# Editing a minibinder against a Branchiostoma C-type lectin

The target was the C-type lectin domain family 3 member A homolog from Branchiostoma.

Target sequence: MKLRETCYKIFYNMKTFYQAGAACRGSAQGGTLAMPRDSETNDFLRAKLNGVYRYFWFGLTYLHREGRSIWIDGTPLSPDKFNAYDLGKPDNQGDCVAYCTSTKIPMWGNGPCLWRAPYICQIIPGQG

Starting binder sequence: PVDPEKLNDAQKLAYYTLKFVADMRKDPSATEQQKKDPYNFFEILAEGLSKEFTEYLKRELLN

Structure prediction before any mutation:
């Protein structure tokens, strides 16, 4: 599935956040966990999620000791930028972020990084 | 010693990932996969950082 110049793929083989990051890297040259940085991308991805699965890892972390969200490419998620955290999130339940499908419209929730879940990868074609 | 307050955000993510690896290596209940997977992820993060800094982190945190 493709939005603008970025291709996304959902993988349903359950992995920890760390395993998912490595799998995205190994699945395609330039592959990473998806980083939905705007509402258009977020809406595109969450519309594709199968509600049979409760959580889908994507490429955001929450350093709860710092109170900071950081994308896996190292860029900060600034407080004034788009996010789709559910009500009461992020909290101190874990440092890794997933789509949570417990509501009709999936929202972002943080949880333990060692949990196993489906995950979303992205690539930008032409990334060497 | 490493002071995480002096790190930029990309460096902080790598630091805390590797610190988690170090903690897992000390945990007698941790599986080999629980130790290996975060380390492999650290190596991915390290590709966007200087080799000097990432080798420094390894020396400081993984002794």
């Amino acid at each position: 599935m493709k939005l603008r110049e970025t291709c996304y793929k959902i993988f349903y083989n359950m992995k920890t956040f760390y395993q998912a990051g490595a799998a995205c890297r190994g699945s395609a040259q330039g592959g990473t966990l998806a980083m939905p940085r705007d509402s258009e991308t977020n809406d595109f991805l969450r519309a594709k999620l199968n509600g049979v699965y409760r959580y889908f890892w994507f490429g955001l972390t929450y350093l709860h000791r710092e109170g900071r969200s950081i994308w896996i490419d190292g860029t900060p998620l600034s407080p004034d930028k788009f996010n789709a955290y559910d009500l009461g999130k992020p909290d101190n339940q874990g440092d890794c972020v997933a789509y949570c499908t417990s509501t009709k419209i999936p929202m972002w929730g943080n949880g333990p990084c060692l949990w196993r879940a489906p995950y979303i990868c992205q690539i930008i074609p032409g990334q060497g | 010693p490493v002071d995480p307050e002096k790190l930029n955000d990309a460096q902080k993510l790598a630091y805390y990932t590797l610190k988690f690896v170090a903690d897992m290596r000390k945990d007698p209940s941790a599986t080999e996969q629980q130790k290996k997977d975060p380390y492999n992820f650290f190596e991915i993060l390290a590709e966007g950082l200087s080799k000097e800094f990432t080798e420094y982190l390894k020396r400081e945190l993984l002794n």

All structures and outcomes here were predicted by computer, not measured.

## Round 1: P38V

Valine replaced the binder's P38, which rested against target Y18 from helix 2. Per the model, binding moved sharply upward relative to the starting design, and the variant became the incumbent.

V38 still touched Y18, while binder K12 now packed against target R68, with their like charges no longer close. Valine may have offered similar nonpolar contact without proline's backbone constraints.

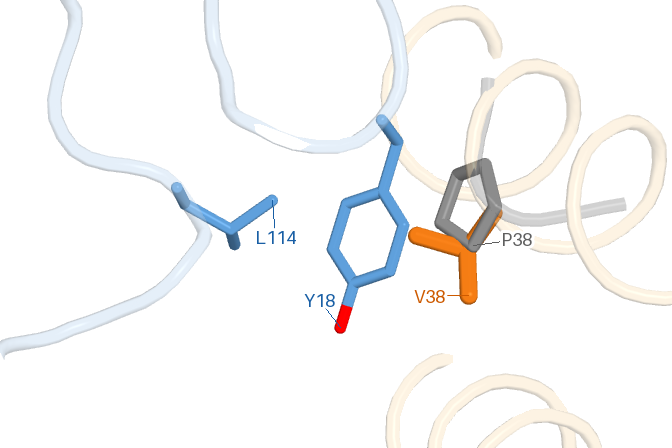
P38V beside target Y18 and L114, with the old side chain gray, the new one orange and target residues blue. Each close-up shows one of several predicted models, with close polar atoms joined by dashes; the text counts only contacts that most of the models share.

## Round 2: D9P and F41L

In binder helix 1, D9 formed a salt bridge with target R68 and touched I70 and P76. In helix 2, F41 lay against target F17, Y18 and I72. Following both edits, the target was predicted to be bound far worse than by the incumbent.

The variant could not be placed reliably. Proline can disrupt a helix and leucine lacks an aromatic ring, so either edit could have been responsible.

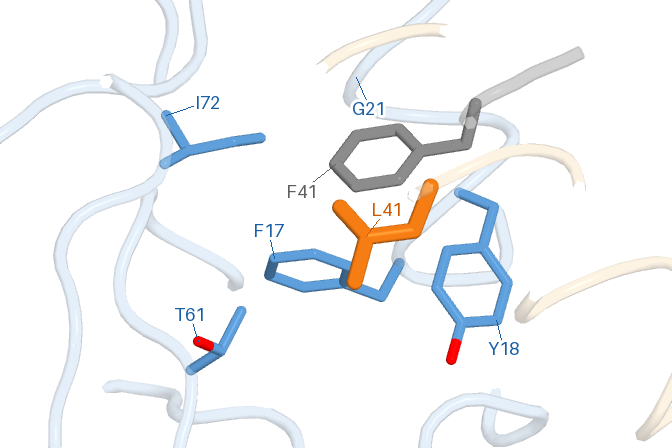
F41L among target F17, Y18, G21, T61 and I72.

## Round 3: L7F and A30P

Binder loop residues L7 and A30 had no consistent contact with the target. With both edited, predicted affinity declined from the incumbent's.

Neither replacement made steady contact either, so the contacts did not explain the loss.

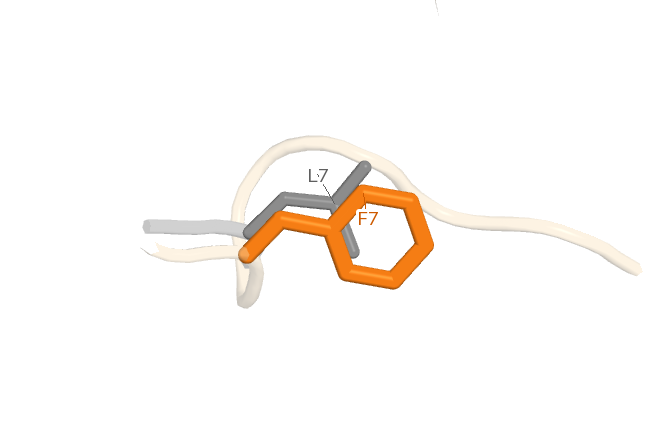
L7F, with no target residue near enough to draw.

## Round 4: F41L

Leucine replaced binder F41, this time alone, removing the ring that met target F17, Y18 and I72. Modelled binding fell far below the incumbent's.

No dependable bound arrangement emerged. This edit was thus sufficient for a loss like that in round 2, perhaps because leucine could not reproduce a broad, flat face against the target's aromatic residues.

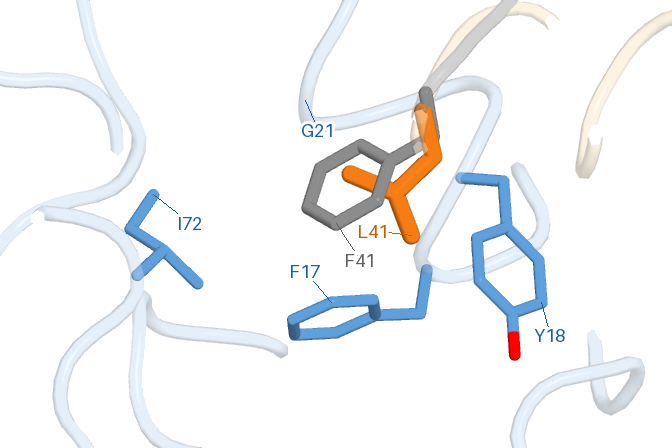
F41L laid onto the earlier design's pose, with target F17, Y18, G21 and I72.

## Round 5: P1G and D9S

The binder's terminal P1 had no steady partner, while D9 paired with target R68 and touched I70 and P76. After these edits, the target was predicted to be bound better than by the incumbent, and both were carried forward.

S9 kept the I70 and P76 contacts without the salt bridge, and binder K12 stopped packing against target R68. The bridge appeared dispensable, although neither edit could be credited separately.

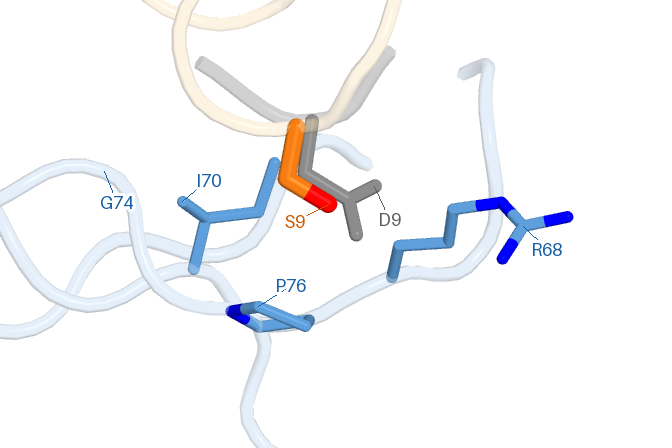
D9S beside target R68, I70, G74 and P76.

## Round 6: S9M

Methionine replaced binder S9, which sat against target I70 and P76. Computed affinity showed a decline from the incumbent, so serine stayed.

M9 added contact with target R68, but binder A10 lost its backbone hydrogen bond to target G74, and binder L13 lost touch with target I72. The longer side chain may have kept helix 1 from settling closely.

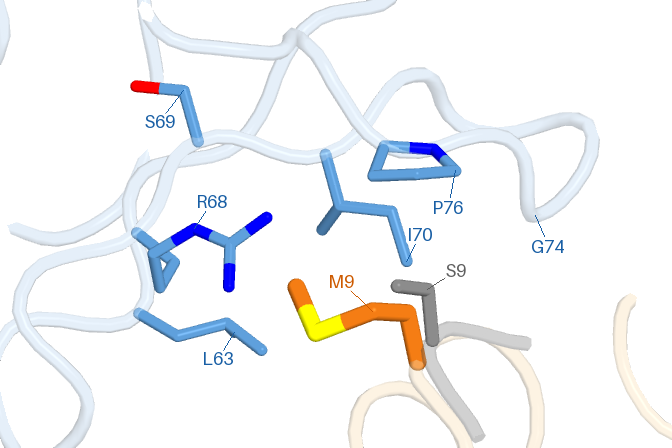
S9M among target L63, R68, S69, I70, G74 and P76.

## Round 7: F20Y

This edit added a hydroxyl to binder F20, a helix 1 residue touching target Y18 and L114. Per the model, binding moved neither appreciably up nor down, and the incumbent stood.

Y20 kept Y18 but lost L114, suggesting that the latter contact contributed little.

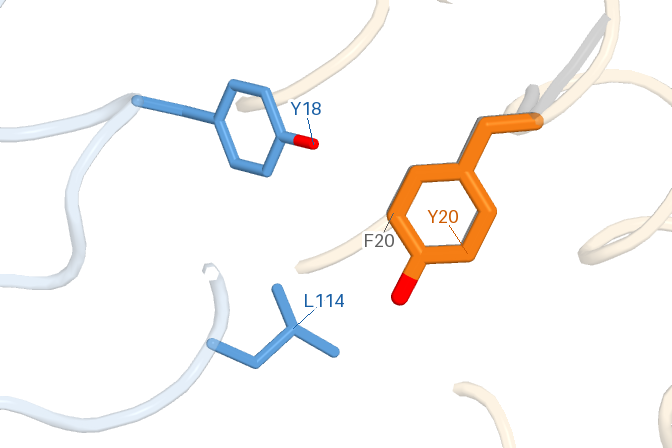
F20Y beside target Y18 and L114.

## Round 8: K12L

In binder helix 1, K12 touched target E66 and formed a salt bridge with it, while lying near the positive R68. With leucine there, the target was expected to be bound better, and this variant became the incumbent.

L12 nestled against target L63, E66, R68 and I70, and binder S9 gained a hydrogen bond to the target's G74 backbone. Removing repulsion and adding nonpolar packing probably outweighed the lost bridge. Even charged residues have carbon stems against which leucine can rest.

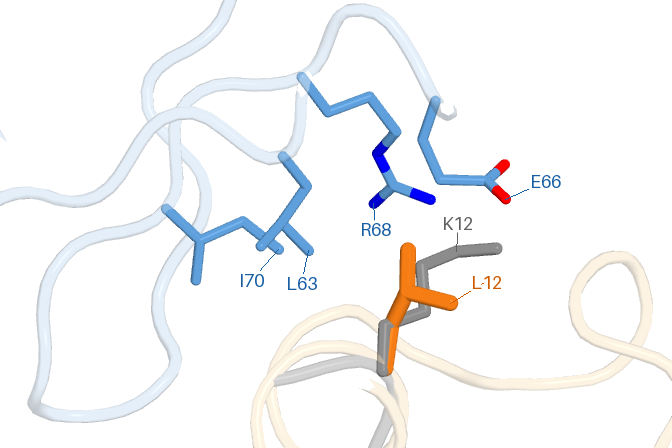
K12L among target L63, E66, R68 and I70.

## Round 9: P4K and A10G

Binder loop residue P4 grazed target E66, while A10 in helix 1 met target G74 through packing and a backbone hydrogen bond. Predicted affinity showed no real departure from the incumbent's, and neither edit was kept.

K4 formed a salt bridge with E66. G10 retained only the hydrogen bond, and binder L12 lost contact with target I70. The gains and losses may have cancelled.

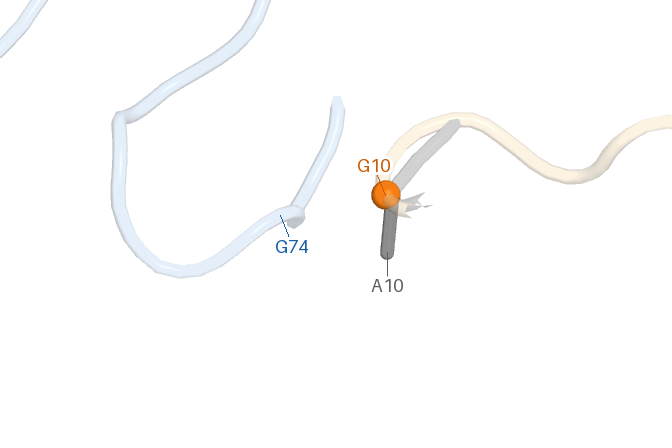
A10G beside target G74.

## Round 10: F20K

Lysine replaced the binder's F20 ring next to target Y18 and L114. Modelled binding stayed about level with that of the incumbent, which was retained.

K20 touched both residues, presumably through its carbon chain. An aromatic ring seemed unnecessary here.

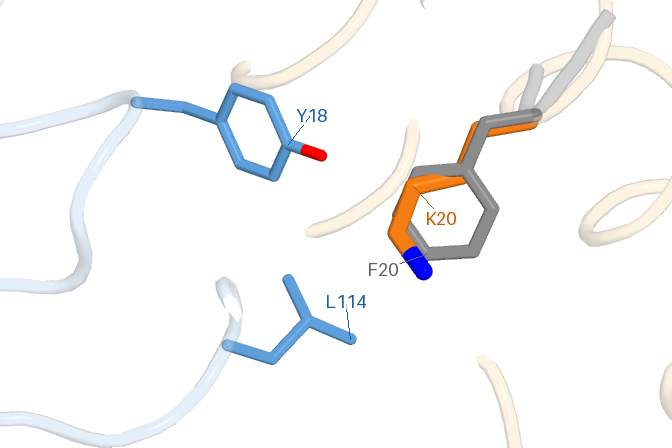
F20K beside target Y18 and L114.

## Round 11: F41N

Binder F41, which contacted target F17, Y18 and I72, became asparagine. Following this edit, the target was predicted to be held much more weakly than by the incumbent.

The binder's placement became uncertain. A small polar amide probably could not cover this nonpolar patch, consistent with the need for a ring suggested by round 4.

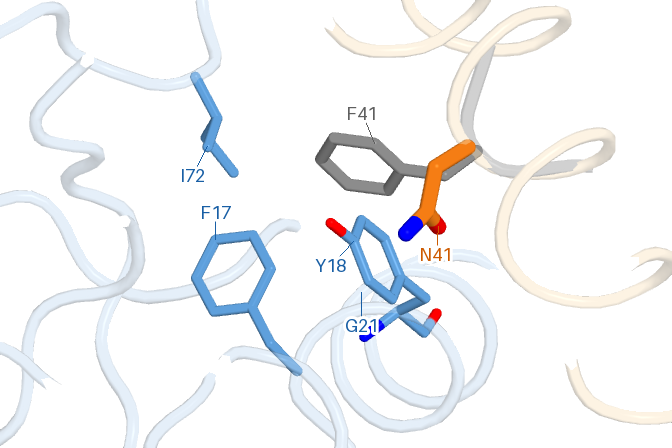
F41N laid onto the earlier design's pose, with target F17, Y18, G21 and I72.

## Round 12: L7I and D37S

Binder L7 now brushed target R68, while D37 in helix 2 packed against target Q19 and hydrogen-bonded to it. With both edited, expected affinity declined from the incumbent's.

I7 had no steady partner, and S37 only skimmed target T16, Y18 and Q19, although binder P4 gained packing against target E66. Losing the Q19 hydrogen bond was a plausible cause, but L7I could have contributed.

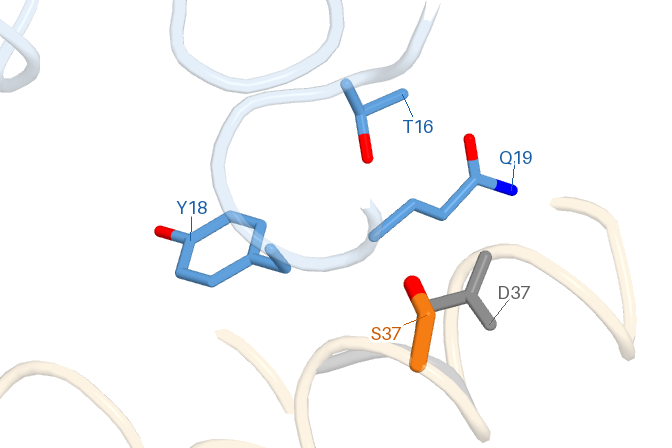
D37S beside target T16, Y18 and Q19.

## Round 13: D37N

Binder D37, the hydrogen-bond partner of target Q19, became the similarly sized but neutral asparagine. Per the model, binding dropped steeply relative to the incumbent.

The complex was too uncertain to assign contacts. Aspartate's charge, or its two hydrogen-bond-accepting oxygens, may have mattered beyond size alone.

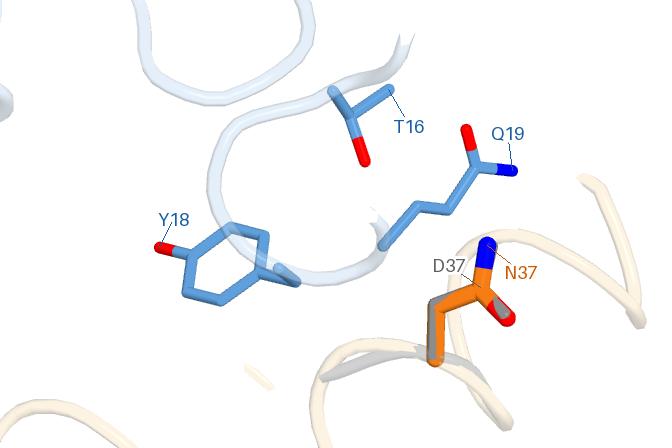
D37N laid onto the earlier design's pose, with target T16, Y18 and Q19.

## Round 14: L13I

Isoleucine replaced binder L13, which by now lay against target T61 and I70 from helix 1. The target was predicted to be bound about as well as by the incumbent, so leucine stayed.

I13 kept only I70. Binder A10 lost its contacts with target G74, and binder F41 lost target I72, while binder I44 gained packing against target R25. These changes did not readily explain the even result.

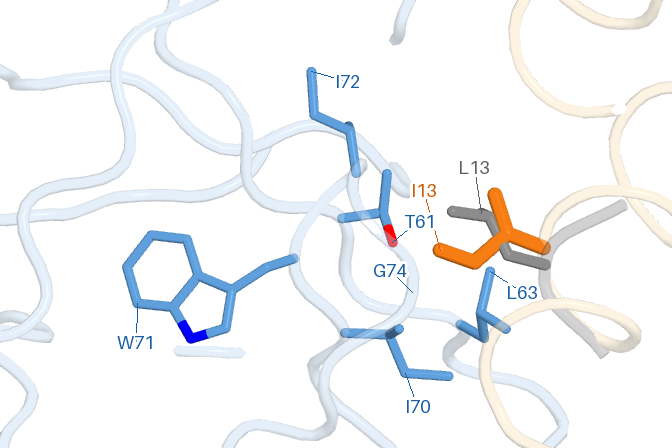
L13I among target T61, L63, I70, W71, I72 and G74.

## Round 15: D37E and F41I

These edits lengthened binder D37, which bonded to target Q19, and removed the binder's F41 ring beside target F17, Y18 and I72. Computed affinity showed a large decline from the incumbent.

No trustworthy binding orientation was found. Both positions had already appeared sensitive, and their effects could not be separated here.

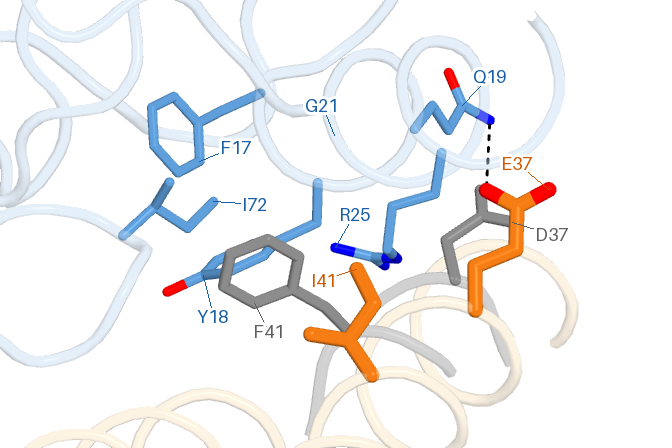
F41I and D37E among target F17, Y18, Q19, G21, R25 and I72.

## Round 16: L12E and L13F

Binder L12 touched target L63, E66, R68 and I70, while its neighbor L13 touched target T61 and I70. After both edits, modelled binding moved far downward from the incumbent's.

E12 kept L63 and formed a salt bridge with R68, but sat near the negative E66. F13 added contact with target I72. Binder S9 lost its hydrogen bond to target G74, and binder Y16 lost contact with target R65. Charge repulsion, extra bulk or both may have unsettled helix 1.

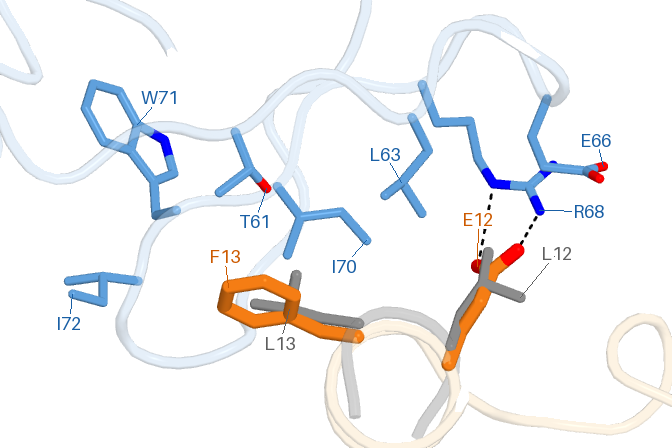
L12E and L13F among target T61, L63, E66, R68, I70, W71 and I72.

## The design carrying P1G, D9S, K12L and P38V

The incumbent from round 8 was the best overall, with predicted binding far better than the starting design's and a confidently modelled interface.

Final binder sequence: GVDPEKLNSAQLLAYYTLKFVADMRKDPSATEQQKKDVYNFFEILAEGLSKEFTEYLKRELLN

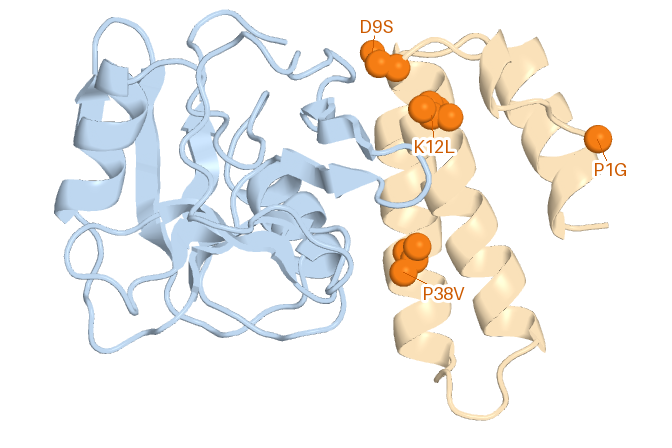
The final complex, with the target pale blue, the binder pale orange and side chains that differ from the start as orange spheres.

## What this target wanted from a binder

On binder helix 2, the predictions favored phenylalanine at 41 against target F17, Y18 and I72, aspartate at 37 for target Q19, and valine over proline at 38. Binder I44 touched target A22 and binder E47 paired with target R25, though neither was tested.

On helix 1, they favored nonpolar leucine at 12, where either charge met a like-charged target neighbor, and a small serine at 9. Binder A10 lay against target G74, and the untested binder Y16 engaged target L63, R65 and E66. Position 13 accepted leucine or isoleucine, while position 20 tolerated phenylalanine, tyrosine or lysine.

The predictions argued against replacing binder F41 or D37, placing a long methionine at 9, or combining glutamate at 12 with phenylalanine at 13. Around target E66 and R68, they appeared to favor close packing over additional salt bridges.